# Side-chain replacements in a minibinder against RusA endonuclease

The target was RusA endonuclease from Peptostreptococcaceae.

Target sequence: MKVDFTIDGEPEGKARPRFNTKTGRAYTTDRTRMYEDYTKLLYRSQIKHYFEGYIRLTVKAFYKIAKSDSKKIKEQKKANVLRPSKKPDIDNVVKLIADSLNDIAYKDDTQIVEIVAKKFYSENPRVEVTIESI

Starting binder sequence: MTPSESIREYKEALEEQGIEAMIELYSERSADVLSSWAEIVDELSPEDREFVIEFGRVSVRQLKRIIAKQ

The predicted pose of the binder on its target:
């Protein structure tokens, strides 16, 4: 079984949990939580499948091309000659997606036994997610 | 409040006060509303499904700007 969906907008990464010194508890920022919830909504709205076995997760993150970049730089970014060497780190992007889909696409991200992750530039910033049984 | 009731509340805020007021209502509340809507999205009317998806898209893009104002 193989499914895919796209999260529109600039890639987000899993933020380091913040620590509340008053309560002694770690917490996720509102922005991270919102992106996670949006990811869940997108999956549930488009895909009916629930993965019960081993999974390969593929994440392609597309970073925006700055309007201020020169024409030459923009063309190099569109042609994948230049790749994003900037935040969010691709491992944090993957972590956010994998965590978001617990109890949504699969019970637990420990089921993910293979990860493929790539960074690109694009004029259409987005994250393309593929989940497949193996 | 039920997920369906919260959808109506946000739709009313949009209609009466516009998109920024709707997003501020979300930012003042727990982020759980999108999660609760995700649980029932398969049961929603086509209109409400479209609303909750678009709400999520707008909220993610706009919340950064709204937080920065504060």
């Amino acid at each position: 079984m193989k499914v895919d969906f796209t999260i529109d907008g600039e890639p987000e990464g899993k933020a380091r949990p913040r620590f509340n010194t008053k309560t002694g508890r770690a917490y996720t920022t509102d922005r991270t939580r919102m992106y996670e919830d949006y990811t869940k909504l997108l999956y549930r709205s488009q895909i009916k499948h629930y993965f019960e076995g081993y999974i390969r997760l593929t994440v392609k993150a597309f970073y925006k091309i700055a309007k201020s970049d020169s024409k030459k730089i923009k063309e190099q970014k569109k042609a994948n000659v230049l790749r994003p060497s900037k935040k969010p780190d691709i491992d944090n992007v993957v972590k956010l997606i994998a965590d978001s889909l617990n109890d949504i696409a699969y019970k637990d991200d420990t089921q993910i036994v293979e990860i493929v992750a790539k960074k690109f530039y694009s004029e259409n910033p987005r994250v393309e997610v593929t989940i497949e049984s193996i | 409040m039920t997920p369906s009731e919260s959808i109506r509340e946000y739709k009313e805020a949009l209609e009466e006060q516009g998109i920024e007021a709707m997003i501020e209502l979300y930012s003042e509340r727990s982020a759980d509303v999108l999660s609760s809507w995700a649980e029932i999205v398969d049961e929603l009317s086509p209109e409400d499904r479209e609303f909750v998806i678009e709400f999520g898209r707008v909220s993610v893009r706009q919340l950064k700007r709204i937080i920065a104002k504060q």

All structures and binding effects described here were computed, and none was measured.

## Helices 3 and 4 along target Arg31 to Leu41

Leu63→Ser, in binder helix 4, was predicted to boost binding. The leucine had rested against target Met34, whereas the serine hydrogen-bonded to target Arg31. The binder also shifted, bringing its Ile66 onto target Met34 and its Ile67 onto target Asp30, while binder Ser35 and Arg49 lost their hydrogen bonds to the target. A small polar side chain may have both suited the arginine and let the end of the helix settle closer. This variant became the parent sequence, the basis for further replacements and comparisons.

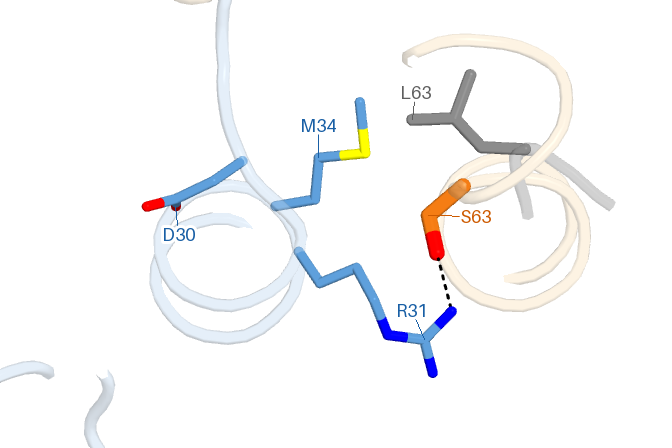
Leu63→Ser near target Asp30, Arg31 and Met34, with the old side chain in gray, the new one in orange and target residues in blue. In every panel, a dashed line is a polar contact in that particular model; the text goes by what most predictions agree on, which may be fewer bonds.

For Leu34→Phe, in helix 3, the predicted effect was negative. The phenylalanine kept the leucine's contact with target Asp37 and also reached target Leu41, but the binder moved. Its Tyr26, Ser35 and Arg49 gained hydrogen bonds, while its Ile66 left target Met34. Accommodating the ring may have cost more in overall fit than the new contacts returned, and the binder kept Leu34.

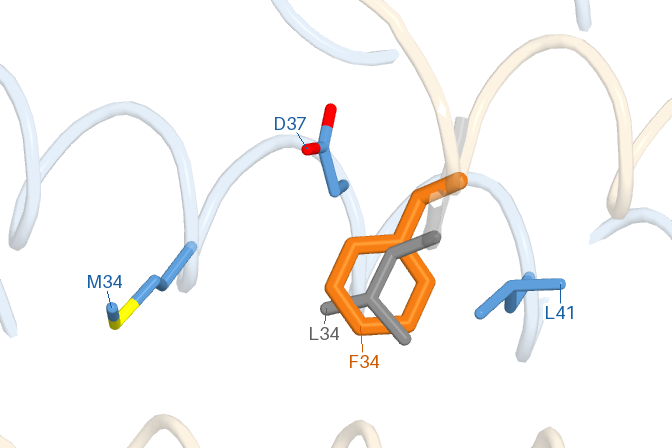
Leu34→Phe beside target Met34, Asp37 and Leu41.

Ser59→Tyr/Gln70→Asn was predicted to be harmful. The tyrosine lay against target Met34, which the serine had only grazed, and binder Ile66 lost its hold on that methionine. At the binder's C-terminus, the shorter asparagine gave up faint contacts with target Arg25 and Tyr27 to Thr29. The tyrosine may have competed with Ile66, although the effects of the two replacements could not be separated. Neither was kept.

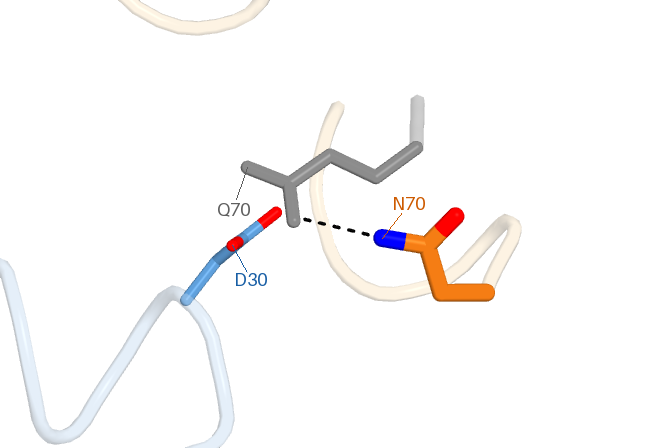
Gln70→Asn near target Asp30, with the old binder laid onto the new pose.

Tyr26→Phe/Gly56→Tyr/Ser63→Phe was predicted to be severely damaging, and the binder could no longer be placed reliably on the target. In the parent sequence, Tyr26 had touched target Met34, Gly56 had sat just within reach of target Tyr38, and Ser63 had bonded to target Arg31. Phenylalanine cannot form that hydrogen bond, and large rings at positions 56 and 63 plausibly crowded the binding face of helix 4. The variant was dropped.

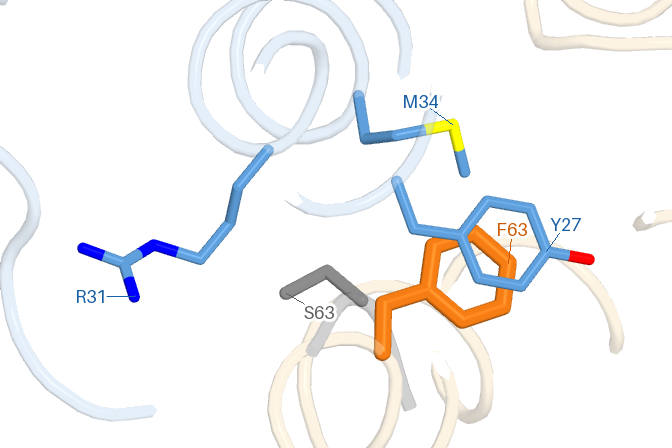
Ser63→Phe with target Tyr27, Arg31 and Met34.

Ala38→Met/Ser63→Glu had a strongly negative predicted effect and was discarded, with no dependable model of the complex. Binder Ala38 had fitted against target Lys40 and Leu41, where a long methionine may have lacked room. Glutamate at position 63 could in principle have paired with target Arg31, but the complementary charge was not enough to save this combination.

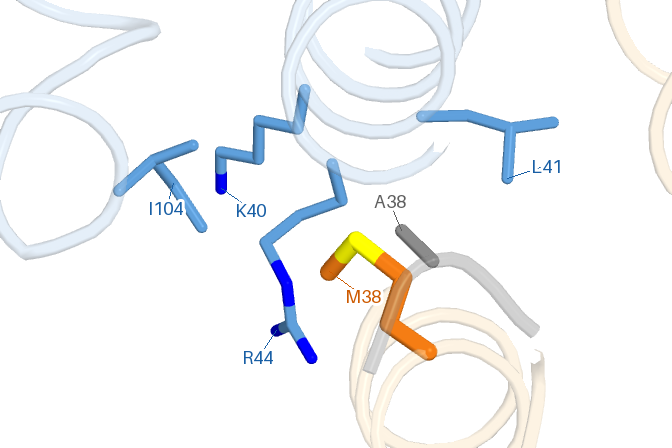
Ala38→Met among target Lys40, Leu41, Arg44 and Ile104.

## Helix 2, its adjoining loop and the end of helix 4

Leu25→Gln/Tyr26→Arg was predicted to be tolerated, with essentially no change. Position 25 stayed off the target, and the arginine abandoned the tyrosine's contact with target Met34. As the binder shifted, its Lys64 moved from the like-charged target Arg31 toward target Glu10 and Glu12, its Ile53 traded target Ser45 for Leu41, and its Ile66 left Met34. These gains and losses apparently balanced, and the parent sequence stayed as it was.

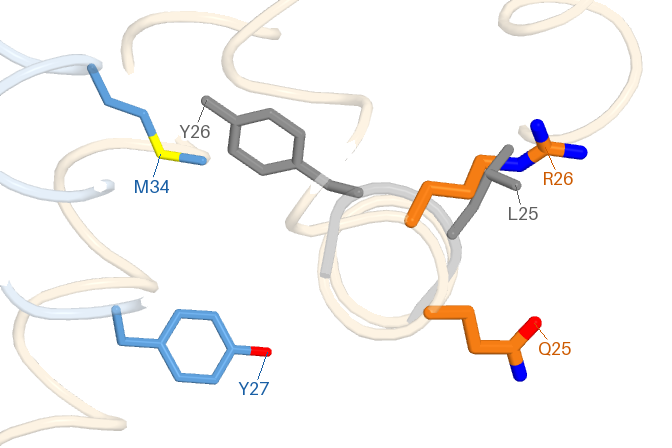
Tyr26→Arg and Leu25→Gln with target Tyr27 and Met34.

Arg29→Asn/Ala31→Met/Arg61→Tyr was predicted to diminish binding. Position 29 had no lasting contact in either form, while the methionine settled against target Asp30, Arg33 and Met34, in a region the alanine had only skimmed. The tyrosine, however, removed binder Arg61's salt bridge to target Asp8, and binder Arg57 lost its bridge to the same residue. Losing this charge pairing probably outweighed the added packing. The variant was not retained.

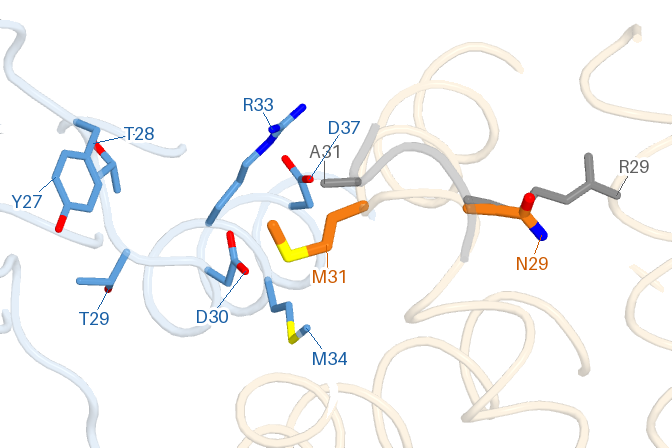
Ala31→Met and Arg29→Asn facing target Tyr27 to Asp30, Arg33, Met34 and Asp37.

Tyr26→Met/Ile67→Val was predicted to be advantageous and became the parent sequence. Binder Met26 did not take over the tyrosine's contact with target Met34, and Val67 touched target Asp30 and Arg31 just as the isoleucine had. Binder Ile53 also loosened from target Ser45. The contacts did not explain the gain, though reduced bulk at either position might have eased the fit.

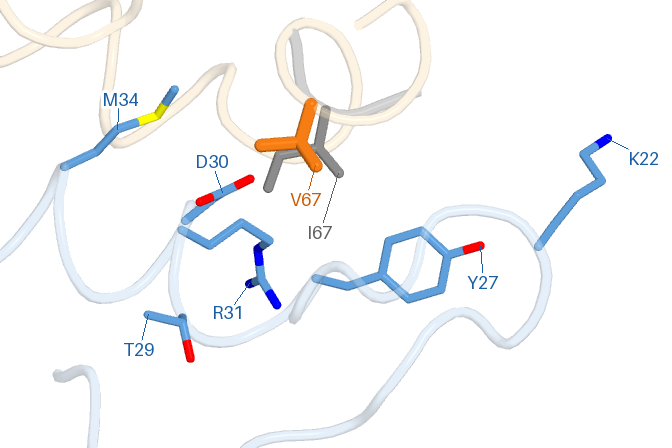
Ile67→Val near target Tyr27, Asp30, Arg31 and Met34.

## Around target Leu41, Arg44 and Ser45

Asp42→Arg/Val52→Ile/Val67→Met was predicted to diminish binding sharply, leaving the binder's position uncertain. Binder Asp42 had formed a salt bridge with target Arg44, so reversing its charge likely turned attraction into repulsion. The other replacements added bulk where valines had met target Leu41 (position 52) and target Asp30 and Arg31 (position 67), and they may have contributed. None was carried forward.

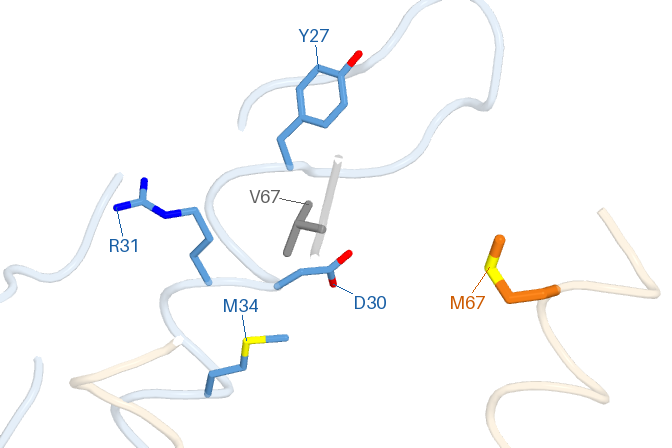
Val67→Met with target Tyr27, Asp30, Arg31 and Met34, the variant laid onto the earlier design's pose.

Val52→Thr was predicted to be harmless but brought no clear gain, so the parent sequence kept valine. Threonine has nearly the same branched shape, with a hydroxyl in place of a methyl, and it preserved the contact with target Leu41. Elsewhere, binder Arg57 slipped off target Tyr38. Shape seemed to matter more at position 52 than strict hydrophobicity.

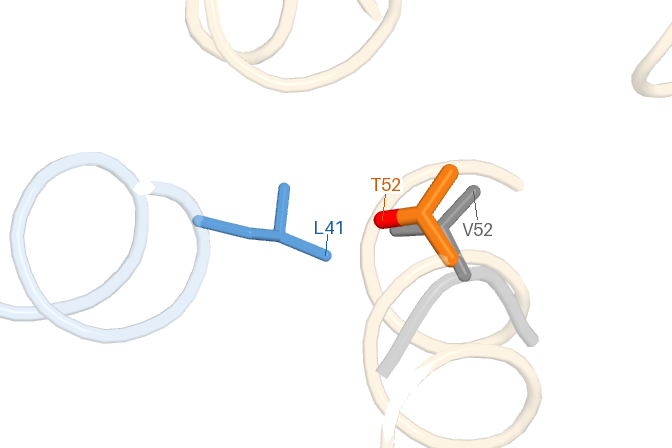
Val52→Thr beside target Leu41.

Arg49→Gln/Ile53→Ala/Ser63→Leu was predicted to be very harmful, and no trustworthy binding arrangement emerged. Binder Arg49 had hydrogen-bonded to the backbone of target Ser45, Ile53 had lightly covered the surface around target Leu41, and Ser63 had bonded to target Arg31. Weakening both ends of helix 4 at once was a plausible cause, especially as Leu63 had been compatible with a modelled complex in the starting design. The variant was set aside.

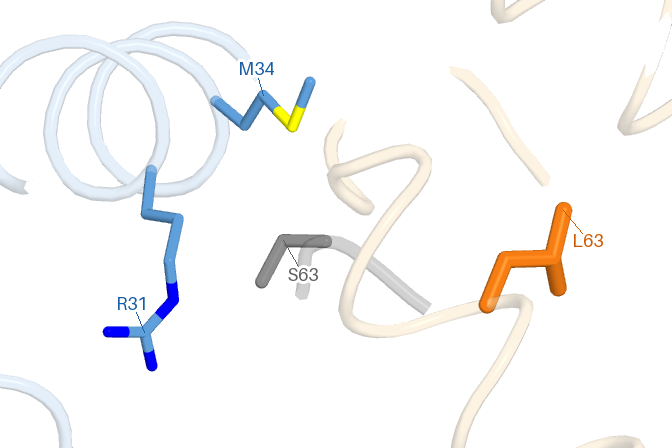
Ser63→Leu near target Arg31 and Met34, the variant laid onto the earlier design's pose.

With Glu39→Asp/Arg61→Gln/Ile66→Asp, the predicted effect was strongly negative. Position 39 kept its backbone hydrogen bond to target Arg44, but Gln61 lost the salt bridge to target Asp8 and Asp66 lost the nonpolar contact with target Met34. Binder Ser63 also gave up its hydrogen bond to target Arg31, and Lys64 its packing there. New contacts from binder Leu34, Ile53 and Ser59 did not compensate. Positions 61 and 66 were the likelier sources of harm, and nothing was kept.

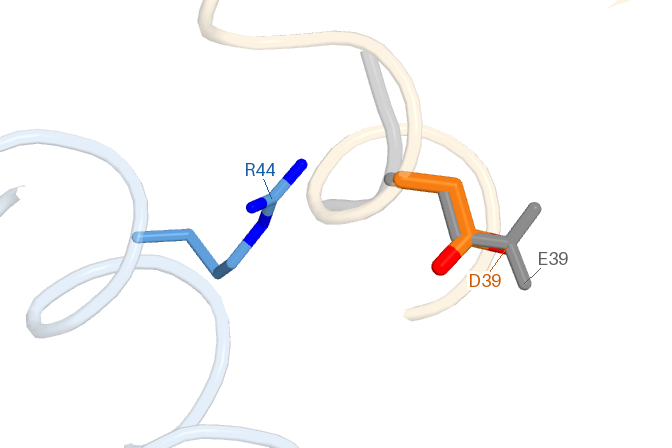
Glu39→Asp beside target Arg44.

Glu39→His/Val41→Leu/Ile53→Leu was predicted to be damaging and was not adopted. The histidine only brushed target Arg44 and Ile104, and the backbone hydrogen bond to Arg44 disappeared. Leucine at binder position 41 met the same target residues as the valine (Leu41, Arg44 and Ser45), while Leu53 sat more firmly on target Leu41 and Ser45. The lost bond or the extra bulk at position 41 may have unsettled helix 3.

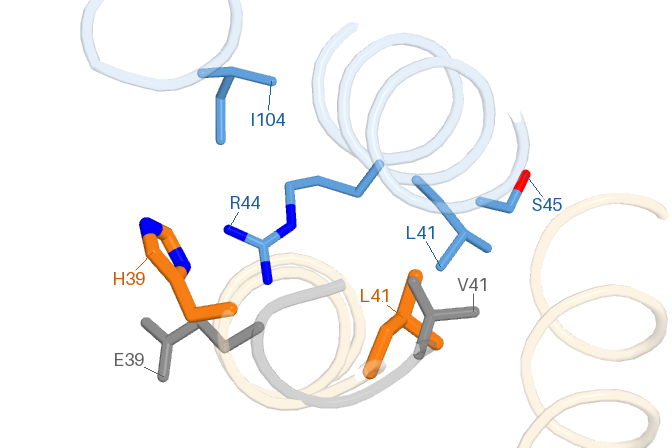
Val41→Leu and Glu39→His with target Leu41, Arg44, Ser45 and Ile104.

Arg49→Phe was predicted to diminish binding greatly. The ring lay against target Ser45 but could not donate the arginine's hydrogen bond to that residue's backbone. As a lone replacement, it pointed to a preference for a long polar side chain here, and Arg49 stayed. The bond itself did not fully explain the loss, since the favorable Leu63→Ser variant had also lacked it.

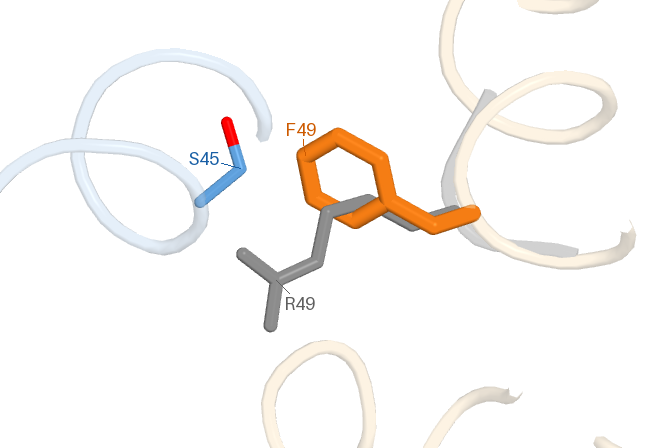
Arg49→Phe beside target Ser45.

## Helix 3, its flanking loops and the neighboring face of helix 4

Asp32→Asn/Val52→Thr/Gln62→Phe was predicted to be helpful, and all three replacements entered the parent sequence. Binder Asn32 hydrogen-bonded to target Asp37, which the original aspartate would have tended to repel. Thr52 stayed on target Leu41, and position 62 remained off the interface. Binder Leu34 gained contact with target Tyr38 as Arg57 lost it, and Val67 reached target Met34. Because Val52→Thr alone had been neutral, the asparagine offered the simplest explanation, although an indirect contribution from Phe62 could not be excluded.

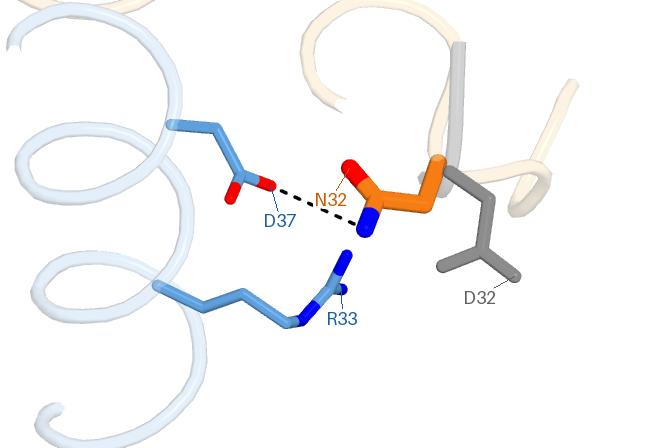
Asp32→Asn with target Arg33 and Asp37.

Ser6→Lys/Ala31→Ser/Trp37→Phe was predicted to be highly damaging and gave no reliable complex. Binder Ser6 and Ala31 had made no persistent contact with the target, and Trp37 had only grazed target Leu41, so direct contacts did not account for the loss. A disturbance of the binder's own fold was possible. The parent sequence was retained.

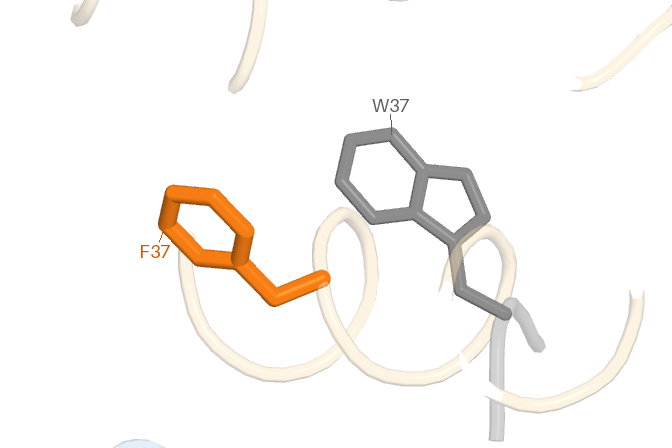
Trp37→Phe, the variant laid onto the earlier design's pose, with no target residue close enough to be drawn.

For Ala31→Ser/Ser45→Thr, both in binder loops, the predicted effect was strongly negative, and the mode of binding was unresolved. Neither original residue had engaged the target steadily, so the contacts again offered no explanation. Ala31→Ser was shared with the preceding variant, which cast suspicion on it without isolating it. Either loop may have helped to position helix 3, and both were left unchanged.

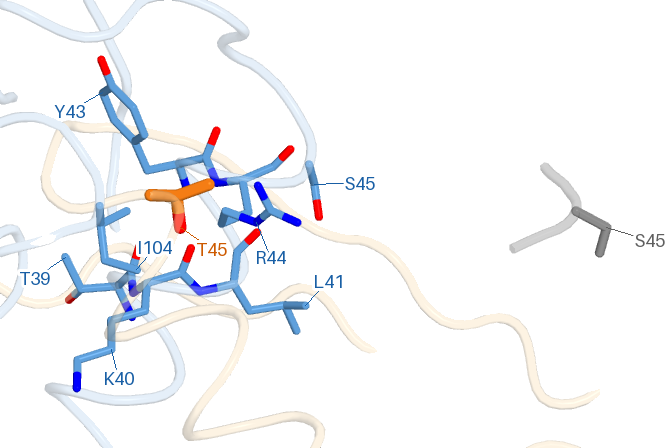
Binder Ser45→Thr with target Lys40, Leu41, Arg44 and Ser45, the variant laid onto the earlier design's pose.

Leu34→Ile/Ala38→Leu/Val67→Ile was predicted to be harmful and was dropped. Binder Ile34 kept target Asp37 but exchanged Tyr38 for Leu41, Leu38 added packing against target Arg44, and Ile67 lost touch with target Tyr27. Binder Arg57 regained target Tyr38, but Glu39 and Ser63 lost their hydrogen bonds and Val41 came off target Leu41. The larger residue at position 38 may have wedged the helices away from the target, a reading consistent with the variant that had methionine there.

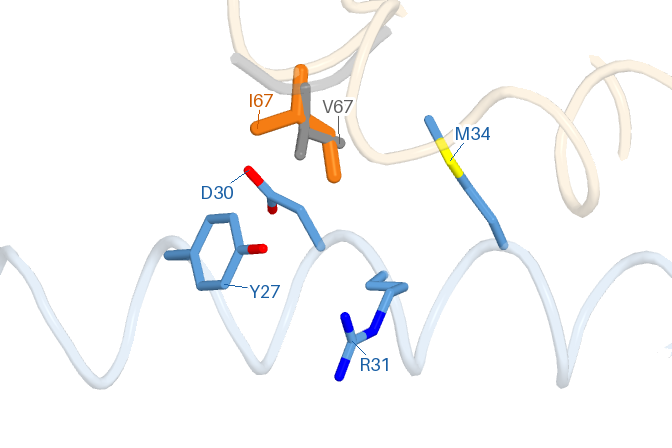
Val67→Ile among target Tyr27, Asp30, Arg31 and Met34.

Ser59→Ala was predicted to be tolerated, with no appreciable change. Both side chains made only glancing contact with target Met34, and binder Asn32 added some packing against target Asp37. The hydroxyl at position 59 appeared dispensable, but the parent sequence kept its serine.

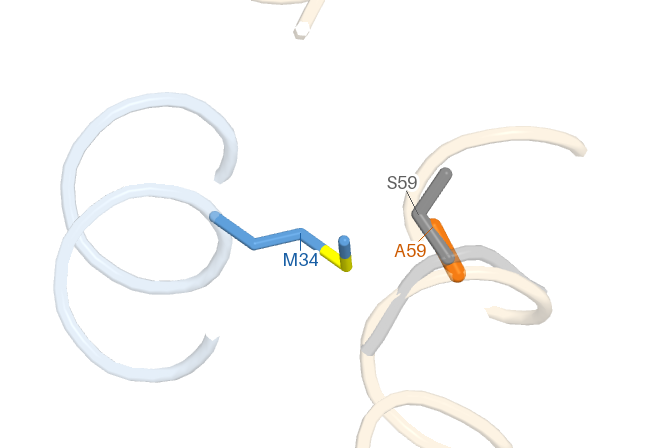
Ser59→Ala beside target Met34.

## The interface as a whole

The best design carried Tyr26→Met/Asp32→Asn/Val52→Thr/Gln62→Phe/Leu63→Ser/Ile67→Val. Its predicted binding was far better than that of the starting design, and its interface was modelled with confidence.

Final binder sequence: MTPSESIREYKEALEEQGIEAMIELMSERSANVLSSWAEIVDELSPEDREFTIEFGRVSVRFSKRIVAKQ

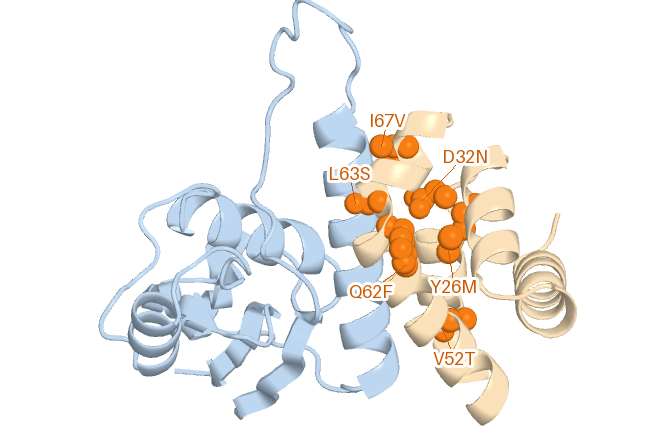
The whole final complex, with the target in pale blue, the binder in pale orange and side chains that differ from the start as orange spheres.

The predictions favored a binder that laid helices 3 and 4 along the target's helical surface from Asp30 to Ser45. On the helix 3 side, this meant a neutral hydrogen-bonding Asn32 opposite target Asp37, leucine at position 34 against target Asp37 and Tyr38, and compact nonpolar Ala38 and Val41 around target Leu41. Binder Glu39 made a backbone hydrogen bond to target Arg44, and acidic Asp42 paired with target Arg44 and Lys48.

On helix 4, the predictions favored arginine at position 49 and isoleucine at 53 beside target Ser45, a small branched valine or threonine at 52, and positive charge toward target Asp8, supplied in the final complex by Arg57. Binder Val60 covered target Tyr35 and Tyr38, small polar Ser63 bonded to target Arg31, and nonpolar Ile66 and Val67 met target Met34.

Single replacements gave the clearest guidance: serine over leucine at position 63, and no phenylalanine at 34 or 49. Combined replacements argued more tentatively against bulk at 38, 56, 59 and 63, positive charge at 42, negative charge at 66, removal of Arg61 and changes to Ala31. Several variants gained contacts yet fared worse, so the predictions favored a close fit with matched polar partners over simply adding larger side chains.